Side-chain requirements of a nanobody designed against a Mesorhizobium DUF982 protein

The target is a DUF982 domain-containing protein from Mesorhizobium alhagi, and the sequence considered here may represent a single domain of it. The site is largely helical, with adjoining loops, and combines hydrophobic side chains with several charged ones.

Target sequence: MATLEDRPFDQGVCVHGLRAGDVCNISSAREAAEWLVYEWPAETKNSDKARDARQACLAALEGAGETEDARLAFRAAAKEAGIFIGDVDRVPARDMKRKR

Starting nanobody (VHH) sequence: QVQLVESGGGSVQAGGSLRLSCAASGYTSSIKSVGWFRQAPGKEREGVAALDLKDGSTYYADSVKGRFTVSLDNAKNTVYLQMNSLKPEDTALYYCAANIFHRPVSVDEDYFLYWGQGTQVTVSA

Backbone model:
């Protein structure tokens, strides 16, 4: 595998961003890795869980780890950081309309 | 896995020059930017220079502007740091690091997920 290919999550992880009102449904290993790098609260970005989440996401992108392991690690790090909002089922867009 | 290997470190007298190399392997087409960092004894690691491999934009710390130049050799998948007019204050362990995200070039070390082992630069008075 010569290229880092994105790995969609079976279930999204909804989180707060650093700016007020920012909310994002993180739905892939690449999105999770990017959020960990650019949108993570300073007080927890160097925690064991944040590091484990980055490593699990990179492993998934490299095809060396399971995508669900990356999702669970990201979710745990988000809970520790106080930004976790909830899980989001992957359904067709019309079925997602009720939401919130 | 992206691997980065620094080379070109060594000892030089003040006023001299060195060229560091950062050779990349594994998933190299996915690397968006390369940053150079340094850590002097007893100090925190600091960003020195960075190059966006896709658009060619650069960043230089004020302490090295006009003296250091970052460049890419596409054929060798190697990023260089040319260091001229070296000072004893430039003495440090120098690292290269890689970012894979489509964001503006930066030297915030938190943005870099892949790191080399470092190469020592020593500048004598």
């Amino acid at each position: 595998m010569a290229t880092l290919e994105d790995r969609p999550f079976d279930q999204g992880v909804c989180v707060h961003g650093l700016r007020a009102g920012d909310v994002c449904n993180i739905s892939s290993a690449r999105e999770a890795a990017e959020w960990l790098v650019y949108e993570w609260p300073a007080e927890t970005k160097n925690s064991d869980k944040a590091r484990d989440a980055r490593q699990a996401c990179l492993a998934a992108l490299e095809g060396a780890g399971e995508t669900e392991d990356a999702r669970l690690a990201f979710r745990a790090a988000a809970k520790e950081a106080g930004i976790f909002i909830g899980d989001v089922d992957r359904v067709p867009a019309r079925d997602m309309k009720r939401k919130r | 896995q992206v691997q980065l290997v620094e080379s070109g470190g060594g000892s030089v007298q003040a006023g001299g020059s060195l060229r560091l190399s950062c050779a990349a392997s594994g998933y190299t087409s996915s690397i968006k930017s390369v940053g150079w960092f340094r850590q002097a004894p007893g100090k925190e690691r600091e960003g020195v220079a960075a190059l966006d491999l896709k658009d060619g934009s650069t960043y230089y710390a004020d302490s090295v502007k006009g003296r250091f130049t970052v460049s890419l050799d596409n054929a060798k998948n190697t990023v260089y740091l040319q260091m001229n007019s070296l000072k004893p204050e430039d003495t440090a362990l120098y690292y290269c690091a890689a970012n894979i995200f489509h964001r503006p070039v930066s030297v915030d070390e938190d943005y870099f997920l892949y790191w080399g082992q470092g190469t020592q630069v020593t500048v004598s008075a």

Residues are numbered sequentially along each chain, not by an antibody scheme. All structures and binding effects described here are computed, not measured.

The starting binder engages the target mainly through its CDR3 loop. There, Phe101 lies against target Ala33, Glu34, Val37 and Tyr38, while binder Tyr111, Leu113 and Tyr114 extend the contact across target Tyr38, Val37 and Leu58. Binder Arg103 and Asp110 form salt bridges with target Glu34 and Lys45, respectively, and CDR1 meets the target's N-terminal segment. Each mutant is made from, and compared with, the best design so far, termed the incumbent, which is initially the starting nanobody.

For the Tyr27Ile/Ile100Asp mutant, the interface is predicted to bind far worse. In the incumbent, Tyr27 of CDR1 rests against target Ala2, Thr3, Leu4 and Glu62 and hydrogen bonds to the Glu62 backbone, while Ile100 of CDR3 also contacts target Leu4. The mutant cannot be placed reliably, so its contacts are unknown. Removing a ring and introducing a carboxylate beside the same leucine plausibly disrupts a hydrophobic cluster.

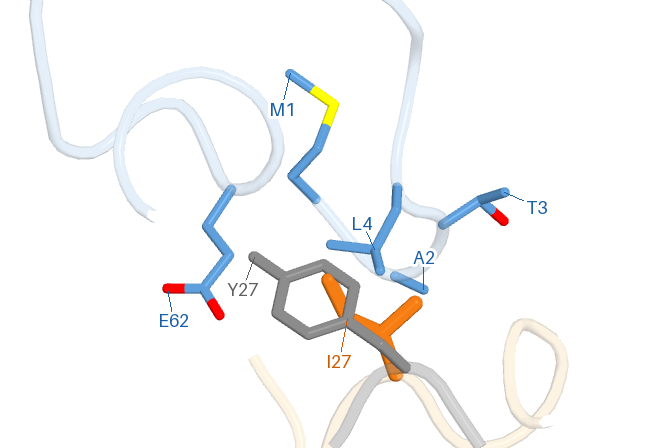
Tyr27Ile is overlaid on the incumbent's pose near target Ala2, Thr3, Leu4 and Glu62, with the old side chain gray, the new one orange and target residues blue. Here and below, any dashes link polar atoms that lie close in one sampled model; the text counts only contacts that most of the models share.

Ser29Asp/Asp110Val/Tyr111Met is likely a setback for predicted binding. Ser29 of CDR1 only grazes target Ala2 and Thr3, whereas binder Asp110 pairs with target Lys45 and binder Tyr111 covers target Val37 and Tyr38. No dependable binding mode emerges. Losing a charge pair and an aromatic surface together may be costly in this background, but the individual effects cannot be separated.

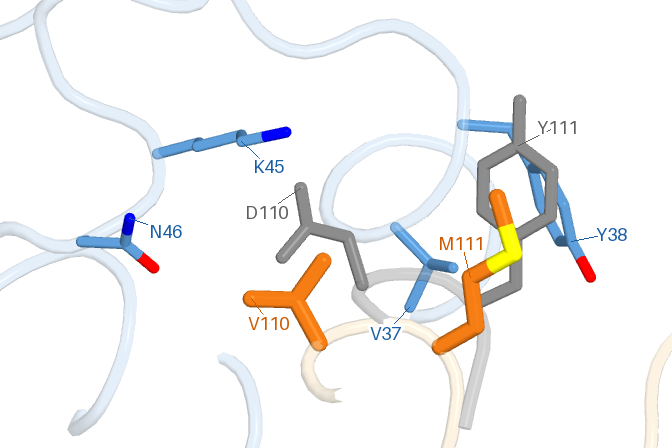
Asp110Val and Tyr111Met are shown with target Val37, Tyr38, Lys45 and Asn46.

The Asn99Ala/Tyr111Ile/Leu113Phe mutant's computed affinity decreases sharply. These CDR3 positions ordinarily surround one target helix: Asn99 hydrogen bonds to its Tyr38, and binder Tyr111 and Leu113 both touch its Val37. Alanine cannot supply that side-chain hydrogen bond, which may contribute to the loss, although the mutant's geometry is unresolved.

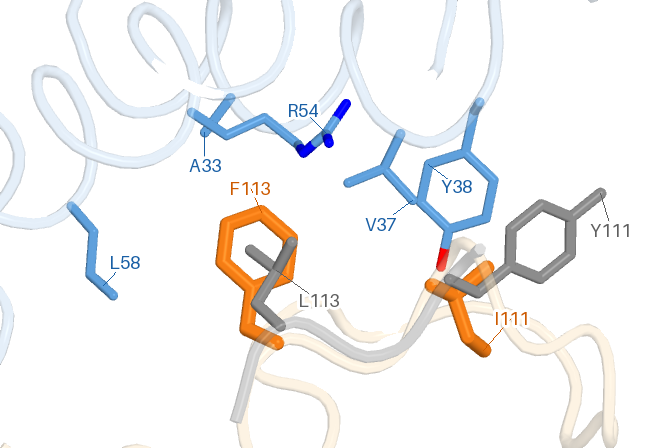
Leu113Phe and Tyr111Ile are shown with target Ala33, Val37, Tyr38 and Leu58.

With Ile100Val/Asp110Phe, the modelled interface binds far worse. Besides touching target Leu4, binder Ile100 makes a backbone hydrogen bond to target Arg30. Valine could keep that bond but offers less nonpolar surface, and phenylalanine puts a bulky ring in place of the partner of target Lys45. Either change could matter, and there is no trustworthy structure to distinguish them.

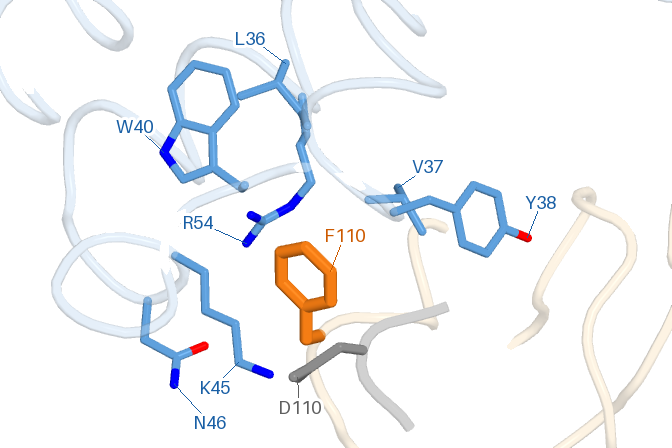
Asp110Phe is shown with target Val37, Trp40, Lys45 and Arg54.

Ser30Arg/Asn99Val/Tyr114Trp is predicted to be a large setback. All three original side chains make hydrogen bonds: Ser30 of CDR1 to the backbone of target Leu4, Asn99 to target Tyr38, and Tyr114 of CDR3 to target Glu62. The mutant's orientation is uncertain, but valine has no polar group, and the larger arginine and tryptophan are unlikely to reproduce the original bonding geometry.

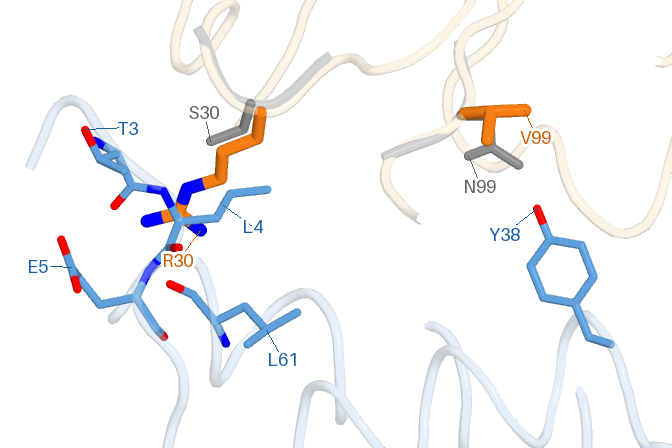
Ser30Arg and Asn99Val are overlaid on the incumbent's pose near target Thr3, Leu4, Glu5 and Tyr38.

The Phe101Trp/Asp110Asn mutant's expected affinity falls steeply. Binder Phe101 sits against the helix bearing target Ala33 and Tyr38, where a larger indole may be difficult to accommodate. Asparagine retains the shape of binder Asp110 but not the charge that attracts target Lys45. Both explanations are tentative, since no convincing complex is obtained.

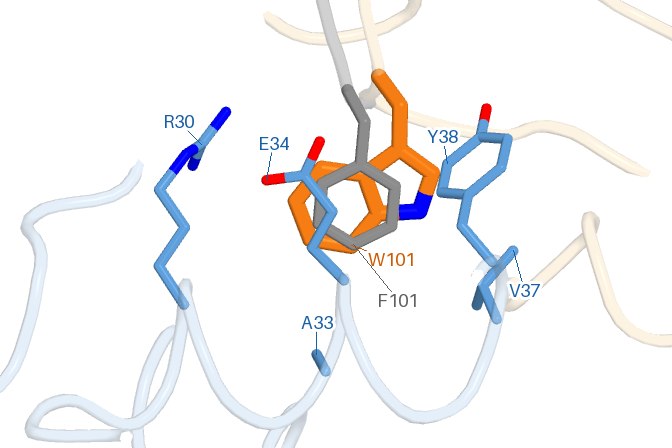
Phe101Trp is shown with target Arg30, Ala33, Glu34, Val37 and Tyr38.

For Ser29Gly/Tyr114Gln, the interface is computed to bind worse. Binder Ser29 is peripheral, whereas Tyr114 both leans on target Leu58 and bonds to target Glu62. Glutamine can form hydrogen bonds but lacks a broad nonpolar face, and glycine may loosen CDR1. The new contacts cannot be assigned with confidence.

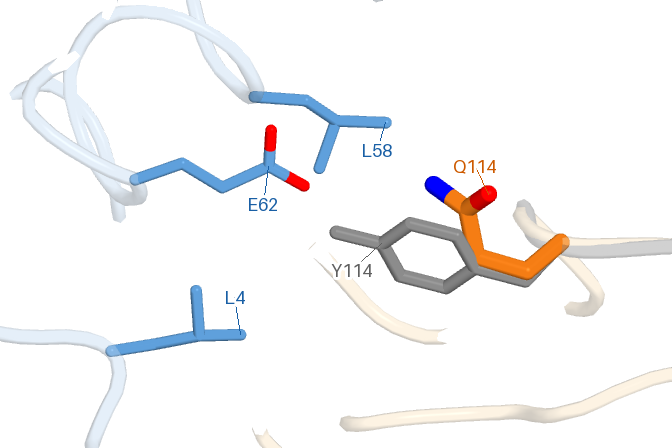
Tyr114Gln is overlaid on the incumbent's pose near target Leu4, Leu58 and Glu62.

Ile100Phe/Tyr114Leu is likely a severe setback for modelled binding. Both replacements are hydrophobic, yet the mutant finds no well-defined position on the target. Phenylalanine may fit beside target Leu4 less well than the branched isoleucine does, while leucine, though a reasonable partner for target Leu58, cannot hydrogen bond to target Glu62.

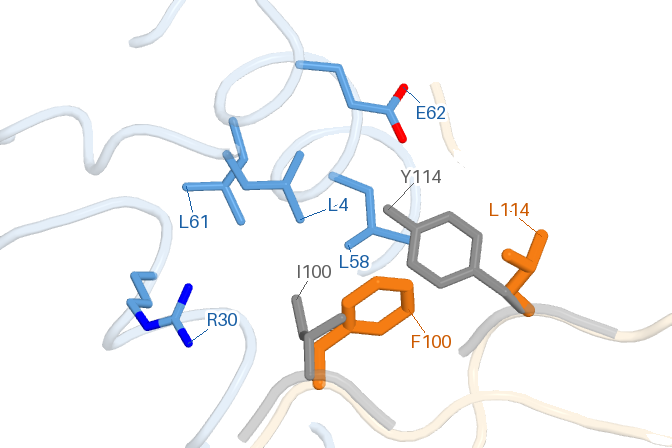
Ile100Phe and Tyr114Leu are overlaid on the incumbent's pose near target Leu4, Arg30, Leu58 and Glu62.

The Tyr27Ile/Ile100Trp/Arg103Ile mutant's predicted affinity decreases greatly. Two of the substitutions again reshape the cluster around target Leu4. The third removes Arg103 of CDR3, which pairs with target Glu34 and lies along target Tyr38. Isoleucine has neither the charge nor the reach for that role, although its share of the loss is unknown and the mutant's placement is unreliable.

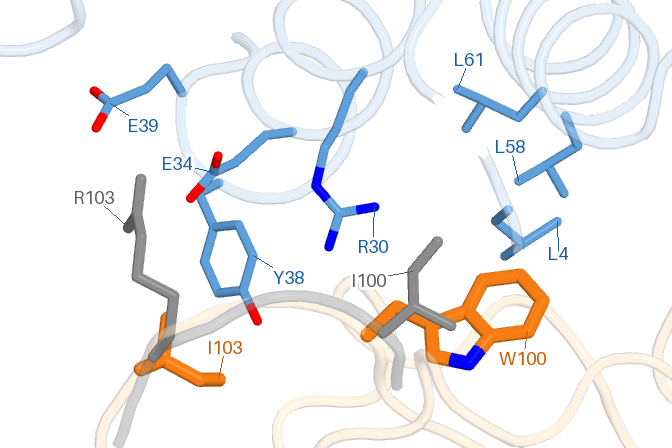
Ile100Trp and Arg103Ile are overlaid on the incumbent's pose near target Leu4, Arg30, Glu34 and Tyr38.

For the Ser30Arg/Arg103Asn mutant, the interface is expected to bind far worse. Net charge is unchanged, which suggests that the location of the arginine matters. Asparagine cannot form the salt bridge to target Glu34, and arginine may be too large where binder Ser30 approaches the backbone of target Leu4. No credible bound structure is available to confirm this.

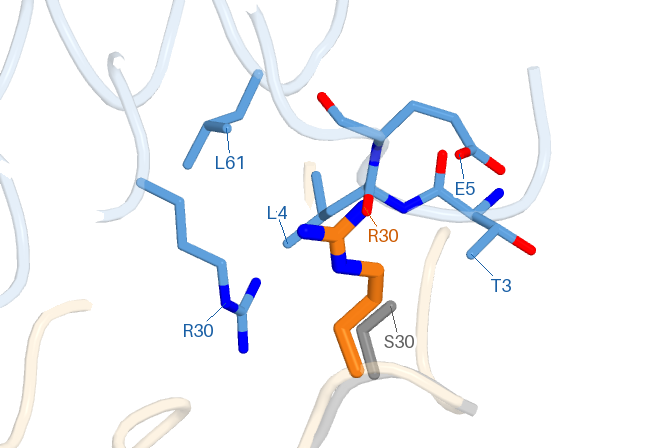
Ser30Arg is overlaid on the incumbent's pose near target Thr3, Leu4 and Glu5.

Leu113Gln/Tyr114Phe is computed to be a major setback. Binder Leu113 lies against target Val37 and Leu58, a nonpolar setting that probably compensates an amide poorly for lost water. Phenylalanine keeps the ring of binder Tyr114 but lacks the hydroxyl that bonds to target Glu62. The resulting arrangement is indeterminate, and the starting design remains the incumbent.

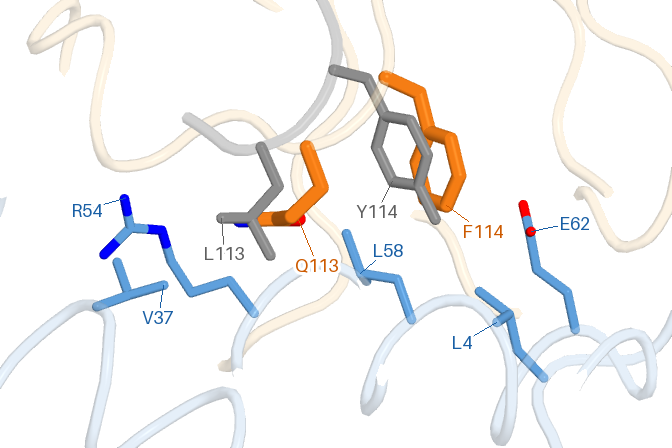
Tyr114Phe and Leu113Gln are shown with target Val37, Arg54, Leu58 and Glu62.

The Ser29Asp/Phe112Tyr mutant's predicted affinity increases. Binder Ser29 brushes target Ala2 and Thr3, and its replacement makes similarly faint contact with target Met1 and Thr3. Position 112 of CDR3 has no persistent contact with the target before or after. The contacts therefore do not explain the gain. Both substitutions are carried forward in the new incumbent.

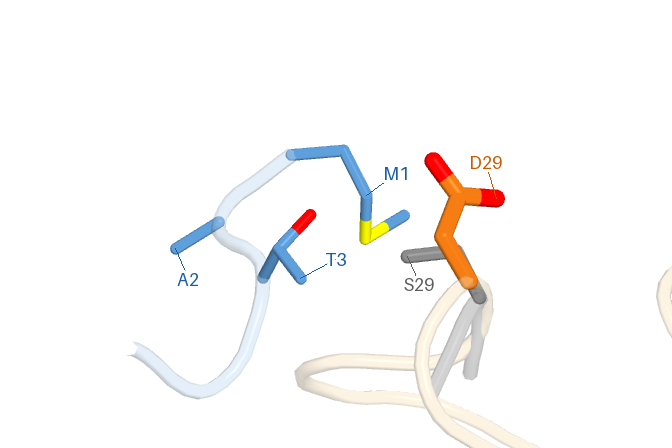
Ser29Asp is shown with target Met1, Ala2 and Thr3.

For Asp110Val/Tyr111Met/Leu113Phe, the modelled interface binds better. Val110 gives up the salt bridge and instead rests against target Lys45 and Arg54, while binder Asp108 takes over the pairing with Lys45. Met111 preserves the contacts with target Val37 and Tyr38, and Phe113 reaches target Ala33 as well as Val37 and Leu58. Elsewhere, binder Phe101 exchanges target Val37 for Arg30, and binder Tyr27 loses its hydrogen bond to the target backbone.

All three substitutions enter the incumbent, although each has appeared in an unfavorable mutant. Indeed, this design differs from Ser29Asp/Asp110Val/Tyr111Met only by Phe112Tyr and Leu113Phe. A reasonable inference is that these adjacent CDR3 residues fit the hydrophobic surface as a unit, so that the value of each depends on its neighbors.

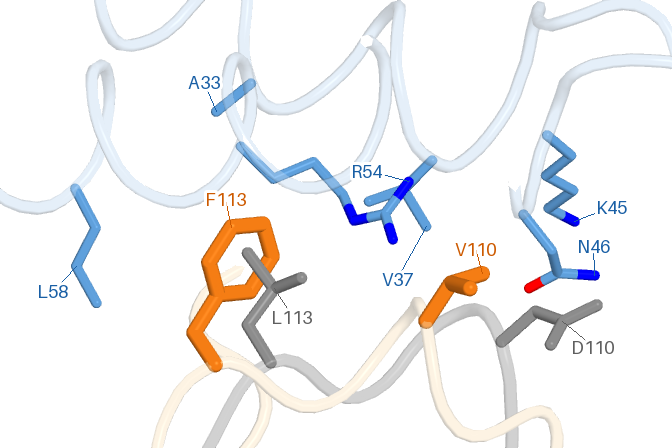
Leu113Phe and Asp110Val are shown with target Ala33, Val37, Lys45, Arg54 and Leu58.

Thr28Ile/Ser106Gly is likely an improvement in predicted binding. Thr28 of CDR1 makes only glancing contact with target Ala2, and isoleucine makes no lasting contact at all. Position 106 of CDR3 has no stable target partner as either serine or glycine. An effect on loop conformation is conceivable, but the contacts offer no explanation. This mutant becomes the incumbent.

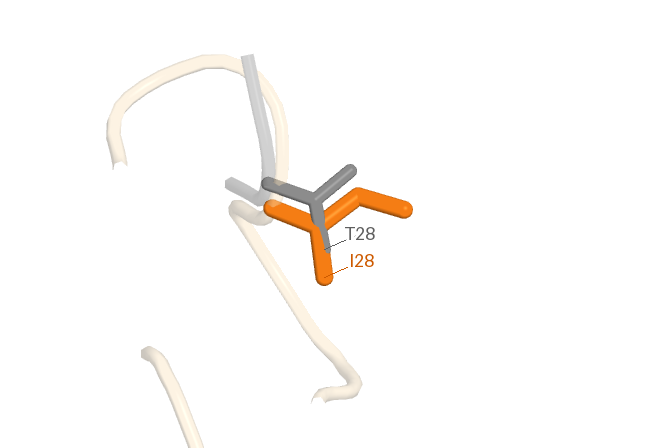
Thr28Ile is shown with no target residue near enough to be drawn.

The Phe101Trp/Phe113Val mutant's computed affinity drops sharply. Trp101 keeps target Ala33, Glu34 and Tyr38 and gains Val37 and Leu61, but leaves Arg30. Binder Val113 retains only target Leu58, relinquishing Ala33 and Val37, and binder Arg103 no longer nestles against target Glu34. The larger ring apparently fails to compensate for the smaller residue at 113, and may itself disturb the loop, since both mutants containing it fare poorly.

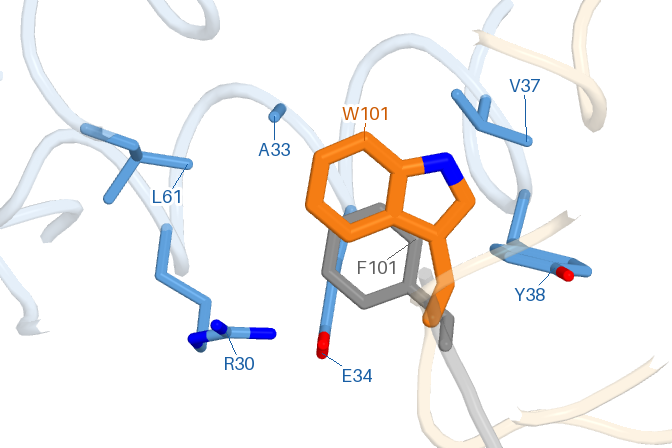
Phe101Trp is shown with target Arg30, Ala33, Glu34, Val37, Tyr38 and Leu61.

With Arg103Ile/Asp108Ser/Phe113Trp, the interface is predicted to bind far worse. The first two substitutions remove the charged partners of target Glu34 and Lys45, and tryptophan may overfill the space among target Ala33, Val37 and Leu58. The complex is too uncertain to interpret, but unlike the accepted Asp110Val substitution, this change leaves no acid at either binder position 108 or 110.

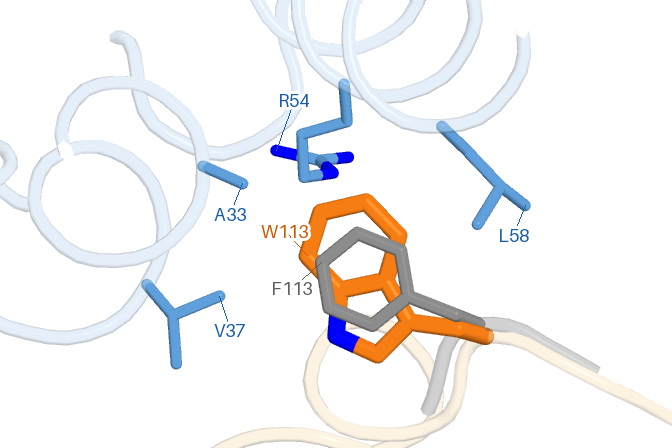
Phe113Trp is shown with target Ala33, Val37, Arg54 and Leu58.

Tyr27Phe/Tyr114Arg is expected to be a large setback. In the incumbent, Tyr27 contacts target Ala2, Thr3 and Leu4 without its original hydrogen bond, so phenylalanine appears the milder change. Arginine could in principle pair with target Glu62, but lacks the ring that binder Tyr114 lays against target Leu58 and Glu62. Position 114 is thus the likelier cause, though it is not tested alone and the mutant's contacts remain undefined.

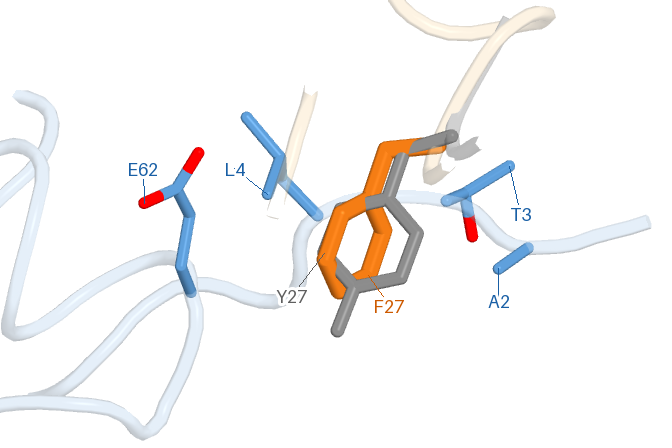
Tyr27Phe is shown with target Ala2, Thr3, Leu4 and Glu62.

The best design overall carries Thr28Ile, Ser29Asp, Ser106Gly, Asp110Val, Tyr111Met, Phe112Tyr and Leu113Phe. It is predicted to bind far better than the starting nanobody, and its interface is modelled with confidence.

Final sequence: QVQLVESGGGSVQAGGSLRLSCAASGYIDSIKSVGWFRQAPGKEREGVAALDLKDGSTYYADSVKGRFTVSLDNAKNTVYLQMNSLKPEDTALYYCAANIFHRPVGVDEVMYFYWGQGTQVTVSA

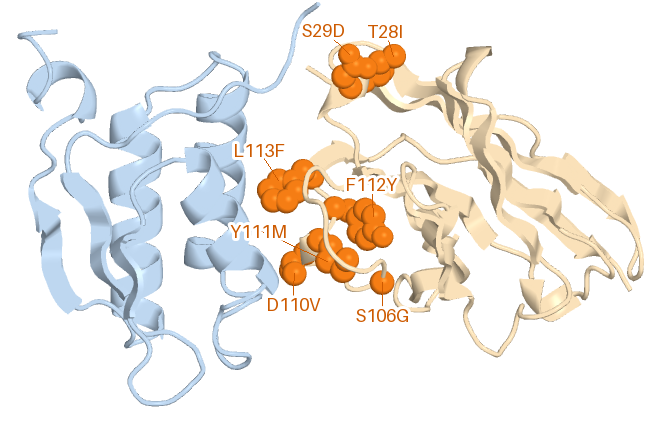
The final complex is shown with the target pale blue, the binder pale orange and the side chains that differ from the start as orange spheres.

Taken together, the predictions favor a binder that surrounds target Leu4 with tyrosine at 27, a small hydrogen-bonding serine at 30 and isoleucine at 100. Along the helices, they favor binder Asn99 bonded to target Tyr38, a phenyl ring at 101, binder Arg103 paired with target Glu34, and a tyrosine at 114 that offers its ring to target Leu58 and its hydroxyl to target Glu62. Binder Val110, Met111 and Phe113 are favored as a hydrophobic group, with Asp108 supplying the charge for target Lys45. Binder Ile28, Asp29, Gly106 and Tyr112 accompany predicted gains despite little or no direct contact.

The predictions disfavor tryptophan at 101, arginine at 30, replacement of Tyr27, Asn99, Ile100 or Tyr114, a small, polar or oversized residue at 113, and leaving target Glu34 or Lys45 without an opposite charge. Because every mutant combines substitutions, these preferences are inferred from groups, and a substitution rejected in one combination may still be favored in another.